Side-chain replacements in a minibinder against VapC

The target was the archaeal ribonuclease VapC: MNRYIIDAYAWIEYLRGSEAGRRVKEVLEDERYKTYTCALTIAEVVSKVAREGRDPETAYDILTSNSEIIDVDHQLSLEAGLLHAEIRKRIKDFGLADAYVLASARRIDAKILTGDPHFKDFKEAIIIR

The starting binder had 63 residues: MSRKYRNVMKQVRKSVKRKGVSKEDAEEIREKVREYYEENGDSPNFPEDFQEYLDSLIDEALR

A model of the two together, with the target as the first chain:
């Protein structure tokens, strides 16, 4: 079964109904795929939606109804920190949140559905545009 | 019953519970959502138009 982690960028595009979000819609609606969201991503999306003046509780309900949530445990935090430190050697603005998404993807053998260019050179990344 | 439909109904259940909609109104909302989905579930503007519709149903129920 093909597994996809949907990051904050991809969720925002989906919630906006943008052209890029159409790819997210296709993955969410296809029974062949299993979709996941890192728990940290929920906070990112909720914050972004609220700052844009939209209903953050609706966004929460959508994320948690359309994907399985990957909790942030101590081991994931260690893995994300190690990835962040290593990747920053060549991508100076690689975010800690990006590292959590990457660590989650590797833990569950998933692809990452994202529009964030930080992921362009990673084999796990499926770039939406 | 598709995964999309199941996820839509799961979202509806969460939303009506969070907003404090009565049992009777929640059942009516579920029925209206089912009808909406049968007519509009494959629309290119789904789920955006659905979100506006669901919000309106909940707002009406809470008035």

All structures and outcomes described here were inferred by computation, and none was measured.

Round 1 applied p.Arg6Glu/p.Asn7Arg to the binder's first helix, where Arg6 formed a salt bridge with target Glu31 and Asn7 rested against target Ser65 and Asn66. The calculation was essentially indifferent, and the starting design remained the baseline. Glu6 found no steady partner, while Arg7 added hydrogen bonds to target Thr35 and the backbone of Leu28 and Asn66. Gain and loss may have canceled.

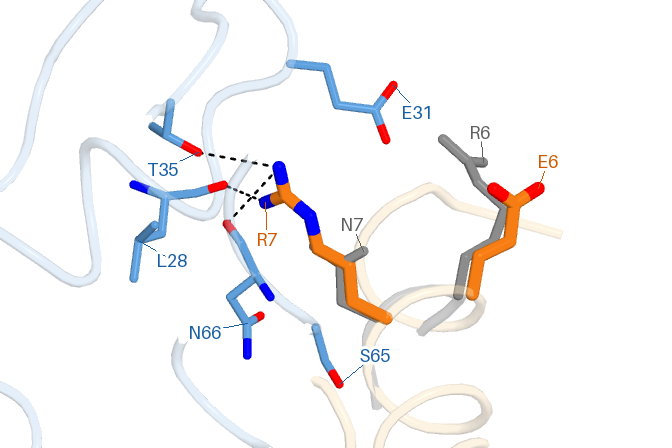
p.Asn7Arg/p.Arg6Glu near target Leu28, Glu31, Thr35, Ser65 and Asn66, with old side chains gray, new ones orange and target residues blue. In every panel, a dashed line is a polar contact in that particular model; a bond that most other predictions lack is treated as absent in the text.

Round 2 tried p.Phe46Tyr/p.Pro47Asp in the third helix. Both original residues grazed target Lys25, and Pro47 also brushed target Tyr14. The pair was neither favored nor disfavored and was set aside. Tyr46 made no lasting contact, and Asp47 lay near the like charge of target Glu29, a repulsion perhaps offset by a new salt bridge from binder Arg3 to target Glu31.

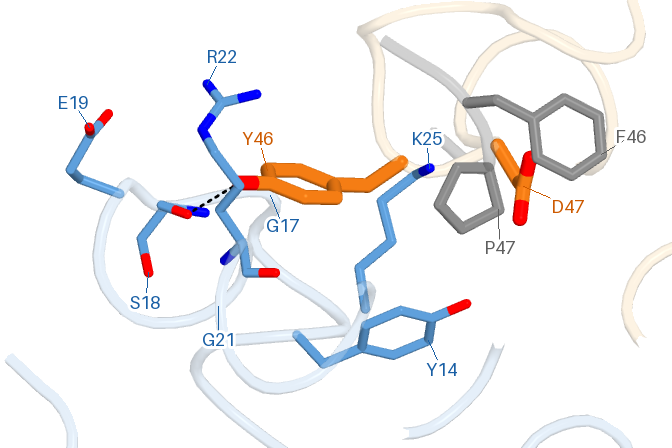
p.Pro47Asp/p.Phe46Tyr near target Tyr14, Arg22 and Lys25.

In round 3, p.Lys10Leu/p.Phe46Glu replaced a lysine lying against target Ser65 and the phenylalanine skirting target Lys25. The calculation strongly disfavored this variant and could not place it reliably. Leucine may have suited the polar serine poorly, or glutamate may have disturbed the binder's own packing.

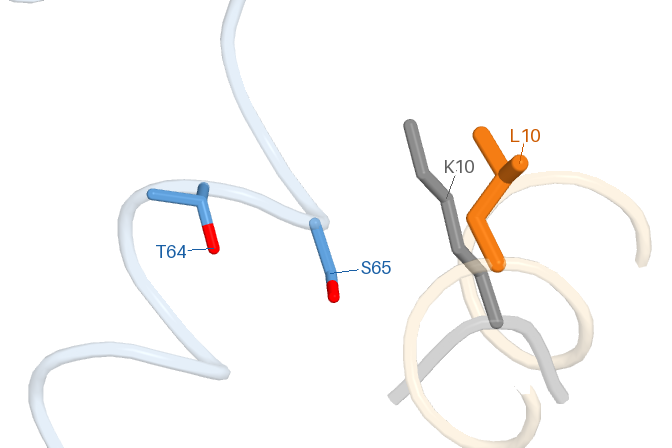
p.Lys10Leu beside target Thr64 and Ser65.

Round 4 combined p.Arg3Phe/p.Phe46Tyr. Binder Phe46 had little contact, whereas Arg3 hydrogen-bonded to the backbone of target Val27, Leu28, Asp30 and Tyr33, at the end of a helix and in the following loop. The variant was disfavored, and its position became uncertain. Since Tyr46 had been tolerated in round 2, suspicion fell on Phe3, whose ring cannot donate hydrogen bonds to backbone carbonyls.

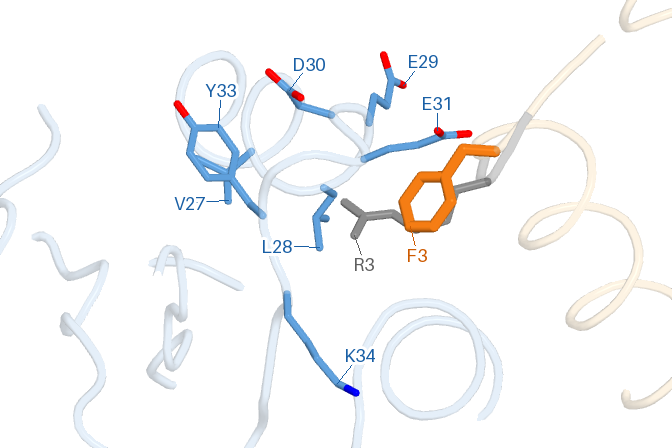
p.Arg3Phe near target Val27, Leu28, Asp30 and Tyr33.

Round 5 introduced p.Gly41His/p.Asn45Ala, in a binder loop and the third helix, where neither residue steadily touched the target. The calculation favored the pair, which became the baseline. The new residues made no steady contact either, and binder Arg6 lost its salt bridge to target Glu31, so the contacts did not explain the gain.

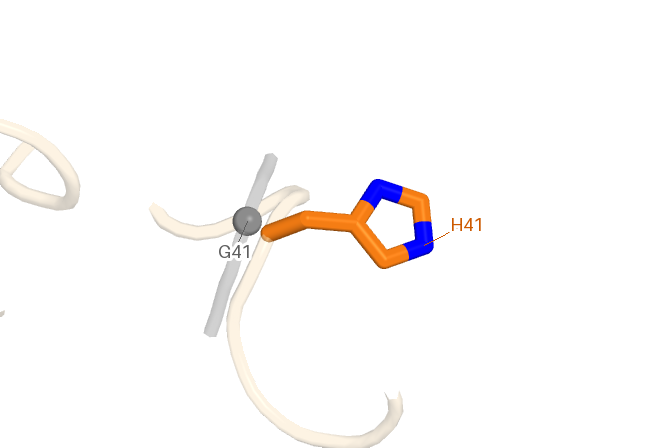
p.Gly41His, with no target residue close enough to be drawn.

Round 6 tested p.Lys14Arg/p.Arg18Ser in the first helix. Lys14 lay against target Asp61 and hydrogen-bonded to Thr64; Arg18 lay along target Glu57 and Tyr60 and formed a salt bridge with Asp61. This combination was heavily disfavored, leaving no dependable model of the complex. Serine lacks the reach and charge to serve that acidic patch, although Arg14 may also have contributed.

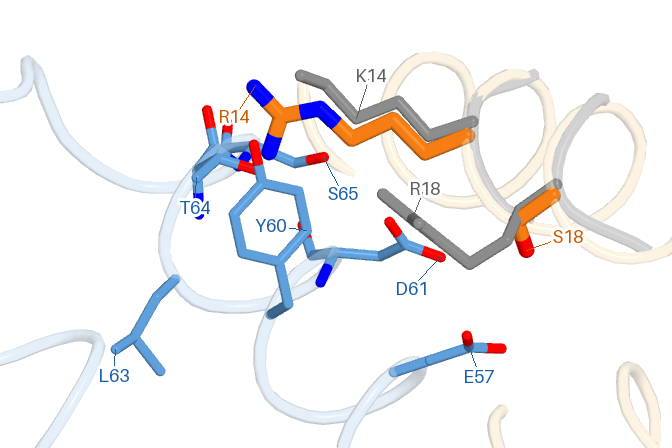
p.Lys14Arg/p.Arg18Ser laid onto the earlier design's pose, near target Glu57, Tyr60, Asp61 and Thr64.

The replacements in round 7 were p.Arg3Leu/p.Gln51His. Arg3 bonded to the target backbone around Asp30, and Gln51, in the third helix, touched target Thr58. The calculation disfavored them by a wide margin, and no clear binding arrangement emerged. Leucine, like phenylalanine, offers no side-chain donor, which plausibly mattered; the histidine's share was unknown.

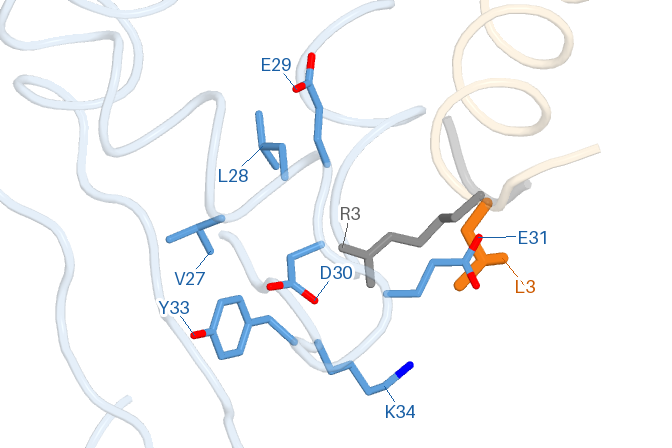
p.Arg3Leu near target Leu28, Asp30, Glu31 and Tyr33.

Round 8 made the replacements p.Lys10Arg/p.Lys14Arg, at lysines that met target Ser65 and target Asp61 and Thr64, respectively. The result was disfavored, with the binder's placement in doubt. Both positive charges had been retained, which suggested that the size or bonding geometry of lysine mattered in at least one position.

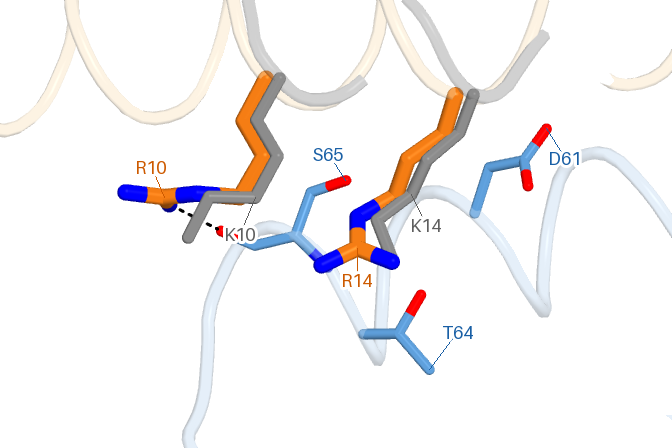
p.Lys14Arg/p.Lys10Arg facing target Asp61, Thr64 and Ser65.

Round 9 brought together p.Gln11Ala/p.Ser15Thr/p.Pro47Ile. Gln11 lay against target Asp61 and Ile62, Ser15 hydrogen-bonded to Asp61, and Pro47 now rested on target Lys25. The calculation strongly favored the trio, and all three entered the baseline. Ala11 kept the Ile62 contact and a backbone hydrogen bond to target Ser65, Thr15 held Asp61 through both side chain and backbone, and Ile47 settled against target Tyr14. Binder Glu48 also reached target Arg16, and binder Gln51 bonded to the backbone of target Leu15. A smaller residue at 11 and a branched hydrocarbon at 47 may have seated both helices more closely, though no replacement was isolated.

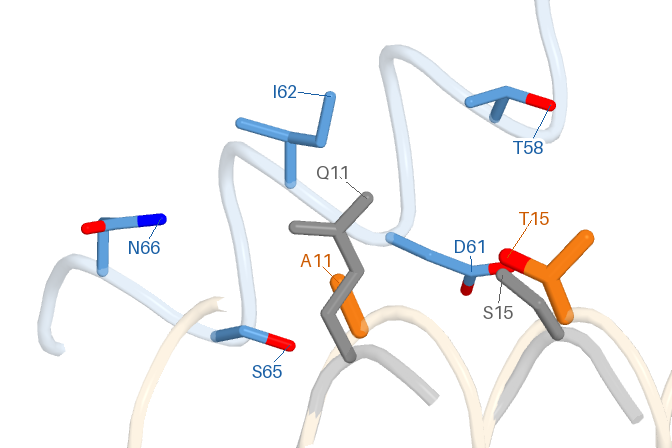
p.Gln11Ala/p.Ser15Thr near target Asp61, Ile62 and Ser65.

In round 10, p.Lys19Ser/p.Ile47Leu/p.Glu48Arg altered the lysine paired with target Asp55 and Glu57, the isoleucine on target Tyr14 and the glutamate on target Arg16. The set was sharply disfavored and could not be positioned with confidence. Lost salt bridges, a changed hydrophobic shape and an arginine facing another arginine were all possible causes.

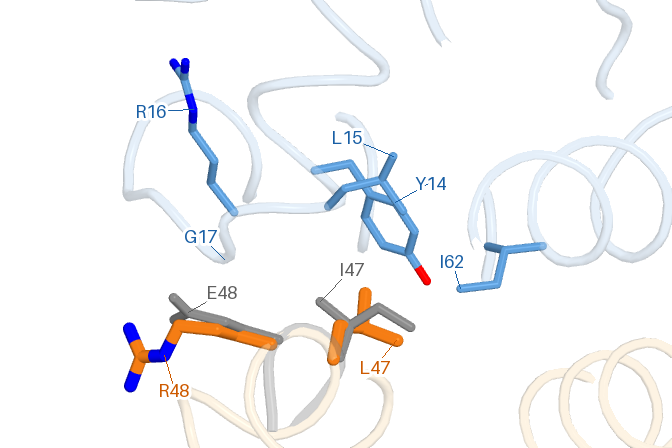
p.Ile47Leu/p.Glu48Arg laid onto the earlier design's pose, near target Tyr14, Leu15 and Arg16.

Round 11 examined p.Arg3Asn/p.Gln51Phe. Arg3 still held the target backbone, while Gln51 touched target Leu15 and Ile62 and hydrogen-bonded to Arg54 and the Leu15 backbone. The calculation came out strongly against the variant, whose docking was unresolved. Asparagine was probably too short to substitute for arginine, and phenylalanine could not make the glutamine's hydrogen bonds.

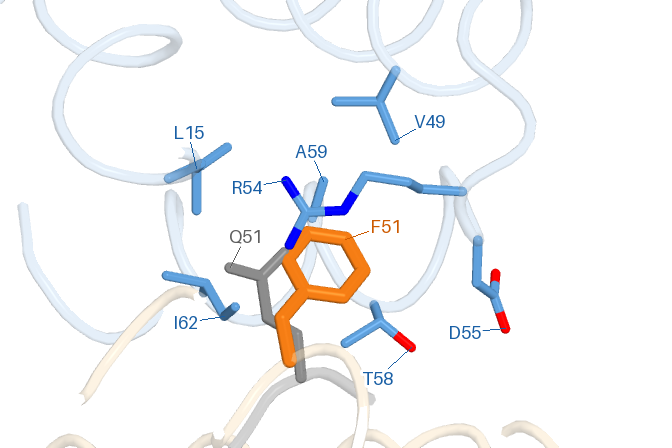
p.Gln51Phe near target Leu15, Arg54, Thr58 and Ile62.

Round 12 tried p.Arg6Met/p.Lys14Arg/p.Phe50Trp. Arg6 had regained its salt bridge to target Glu31, Lys14 engaged target Asp61 and Thr64, and Phe50 just reached target Ile62. Again the variant was greatly disfavored, with no trustworthy placement. Arg14 recurred from rounds 6 and 8, making it a suspect, but a bulky tryptophan could also have strained the binder.

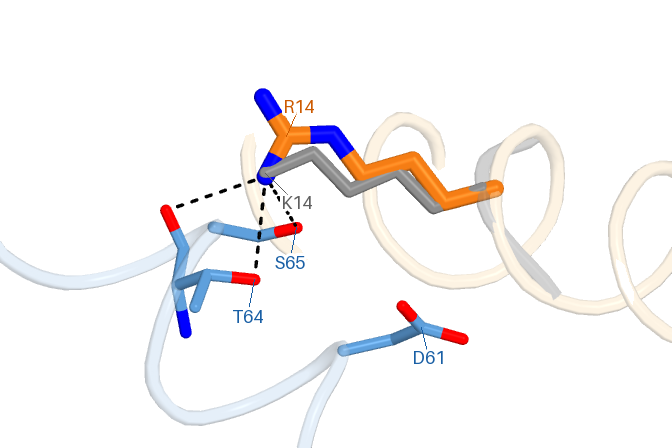
p.Lys14Arg beside target Asp61, Thr64 and Ser65.

Round 13 applied p.Arg3Lys/p.Lys4Gln to the backbone-binding arginine and its neighbor, which formed a salt bridge with target Glu29 but sat near the like charge of target Lys25. The calculation disfavored the pair. Lys3 preserved the bonds to the backbone of target Leu28, Asp30 and Tyr33, and Gln4 hydrogen-bonded to Glu29. With so much retained, the cause was unclear; lysine's single amino group may have served that site less well than arginine's broad guanidinium.

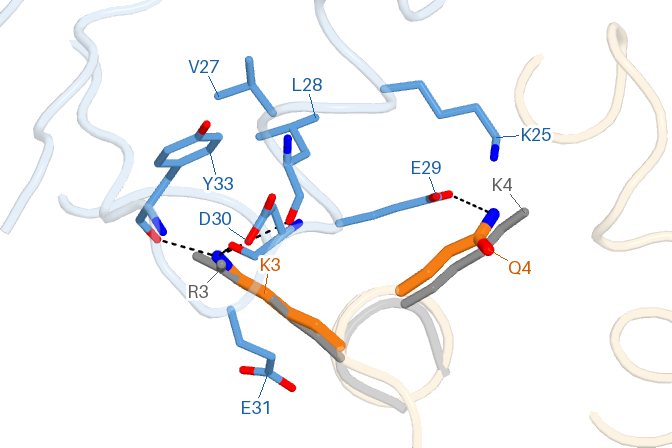
p.Arg3Lys/p.Lys4Gln near target Lys25, Leu28, Glu29, Asp30 and Tyr33.

In round 14, p.Lys14Leu/p.Arg18Asn replaced the two basic residues flanking target Asp61. This was markedly disfavored, and the calculation found no convincing complex. Removing both positive charges from an acidic surface, along with the lysine's bonds to target Thr64, was the likely reason.

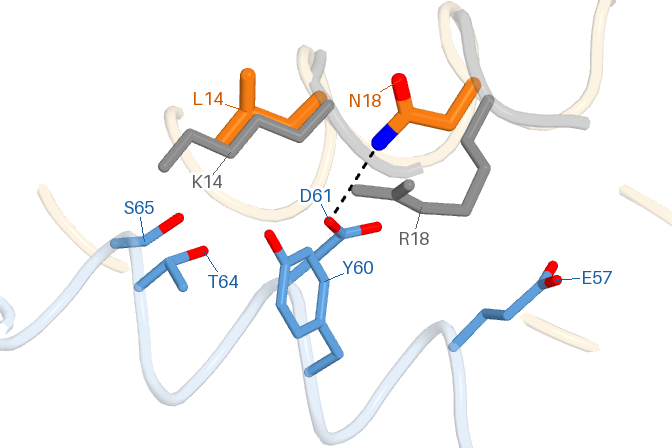
p.Lys14Leu/p.Arg18Asn near target Glu57, Tyr60, Asp61 and Thr64.

Round 15 tested p.Pro44Thr/p.Asp55Leu. The loop residue Pro44 grazed target Gly17, while binder Asp55, in the third helix, hydrogen-bonded to target Thr58 and sat against the target's own Asp55. The pair was favored and carried forward. Thr44 still only brushed Gly17, and Leu55 kept the contact with target Asp55 without the hydrogen bond. Relief of repulsion between the carboxylates was the most plausible explanation.

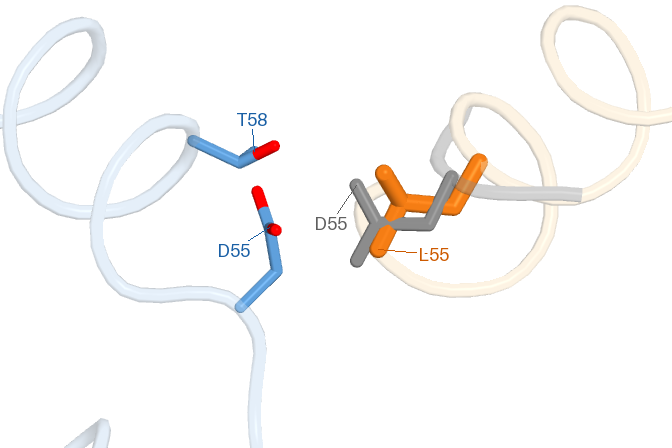
Binder p.Asp55Leu beside target Asp55 and Thr58.

Round 16 combined p.Arg3Lys/p.Lys14Gln, at the residues holding the target's backbone near Asp30 and its Asp61 and Thr64. The calculation strongly disfavored them. Yet Lys3 kept the backbone bonds, and Gln14 hydrogen-bonded to target Asp61, Thr64 and Ser65. The larger penalty than in round 13 hinted that neutral hydrogen bonds could not replace a positive charge beside Asp61.

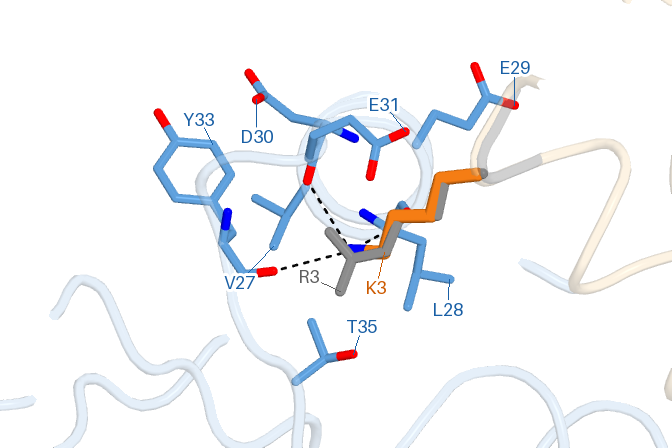
p.Arg3Lys near target Leu28, Asp30, Glu31 and Tyr33.

Round 17 introduced p.Lys4Glu/p.Thr15Arg/p.Ile47Asn. Lys4 paired with target Glu29, Thr15 bonded to target Asp61, and Ile47 lay on target Tyr14 and Leu15. Heavily disfavored, the variant had no well-defined position. Glu4 would have faced a like charge, Arg15 may have crowded a close approach, and Asn47 gave up hydrophobic packing.

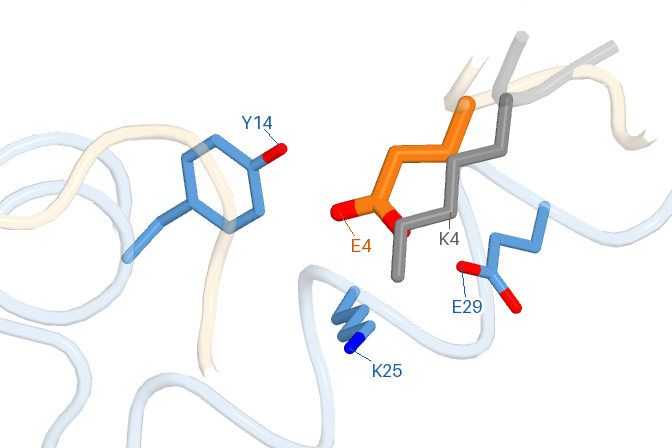
p.Lys4Glu near target Tyr14, Lys25 and Glu29.

In round 18, p.Met1Glu/p.Lys4Ala changed a terminal residue with no steady contact and the lysine between target Lys25 and Glu29. The calculation favored this design, making it the baseline. Glu1 stayed free, and Ala4 still touched Glu29. Binder His41 gained a backbone hydrogen bond to target Lys25, Thr44 met target Arg22, and Ile47 reached target Ile62, although binder Arg6 and Asn7 each lost a polar bond. Removing a positive charge near Lys25 may have outweighed the forfeited salt bridge.

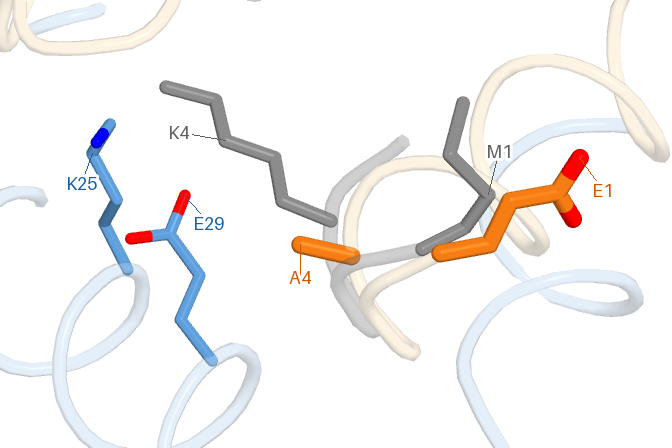
p.Lys4Ala/p.Met1Glu with target Lys25 and Glu29.

Round 19 tried p.Asp42Lys/p.Glu48Ala. Asp42, in the loop, skimmed target Lys25, and Glu48 lay against target Arg16. The calculation favored the pair, and both were retained. Lys42 and Ala48 kept much the same contacts, which left the gain unexplained; simple charge pairing would have predicted the opposite.

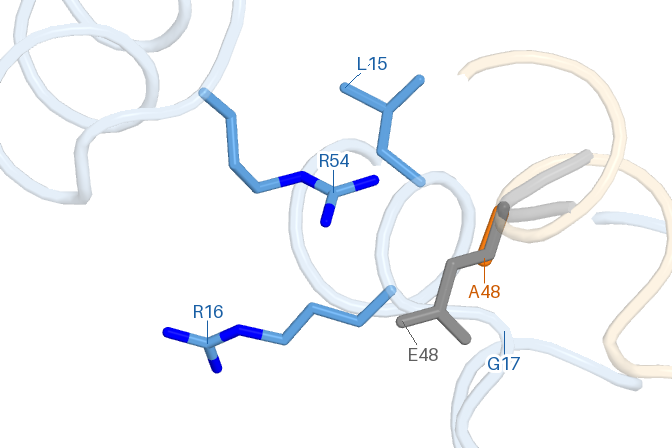
p.Glu48Ala near target Leu15, Arg16, Gly17 and Arg54.

The best design carried the replacements from rounds 5, 9, 15, 18 and 19. It was strongly favored over the start, with a confidently predicted interface, and its sequence was: ESRAYRNVMKAVRKTVKRKGVSKEDAEEIREKVREYYEENHKSTAFIADFQEYLLSLIDEALR

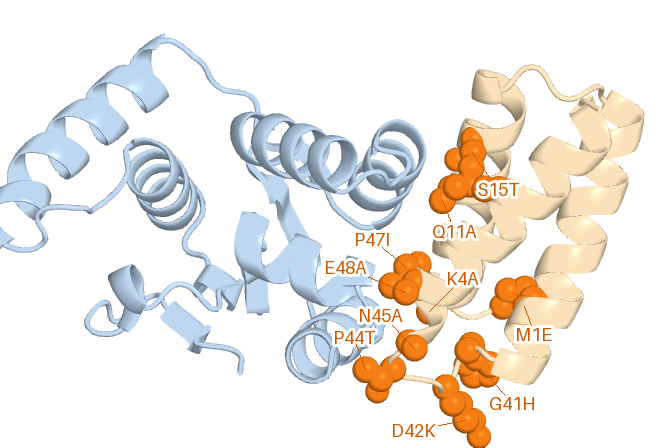
The final complex, with the target pale blue, the binder pale orange and side chains differing from the start as orange spheres.

The predictions favored a binder whose first helix carried most of the polar contacts. Arg3 supplied long-reaching hydrogen-bond donors to the backbone of target Leu28, Asp30 and Tyr33. Lys14, Arg18 and Lys19 brought positive charge to the acidic surface around target Asp61 and Asp55, while Thr15 provided a compact hydroxyl for Asp61. Binder Asn7 and Lys10 lay against target Ser65, and small alanines at 4 and 11 fitted against target Glu29 and Ile62.

On the third helix, the calculation favored hydrophobic Ile47 against target Tyr14, Leu15 and Ile62, an amide at 51 to bond to the target Leu15 backbone, and uncharged residues at 48 and 55, facing target Arg16 and Asp55. The predictions argued against acid facing acid at binder position 55, against losing the glutamine at 51, and against replacing Arg3, Lys14 or Arg18, even with another basic residue at 3 or 14. Because every round changed several residues together, these preferences remained inferences from combinations.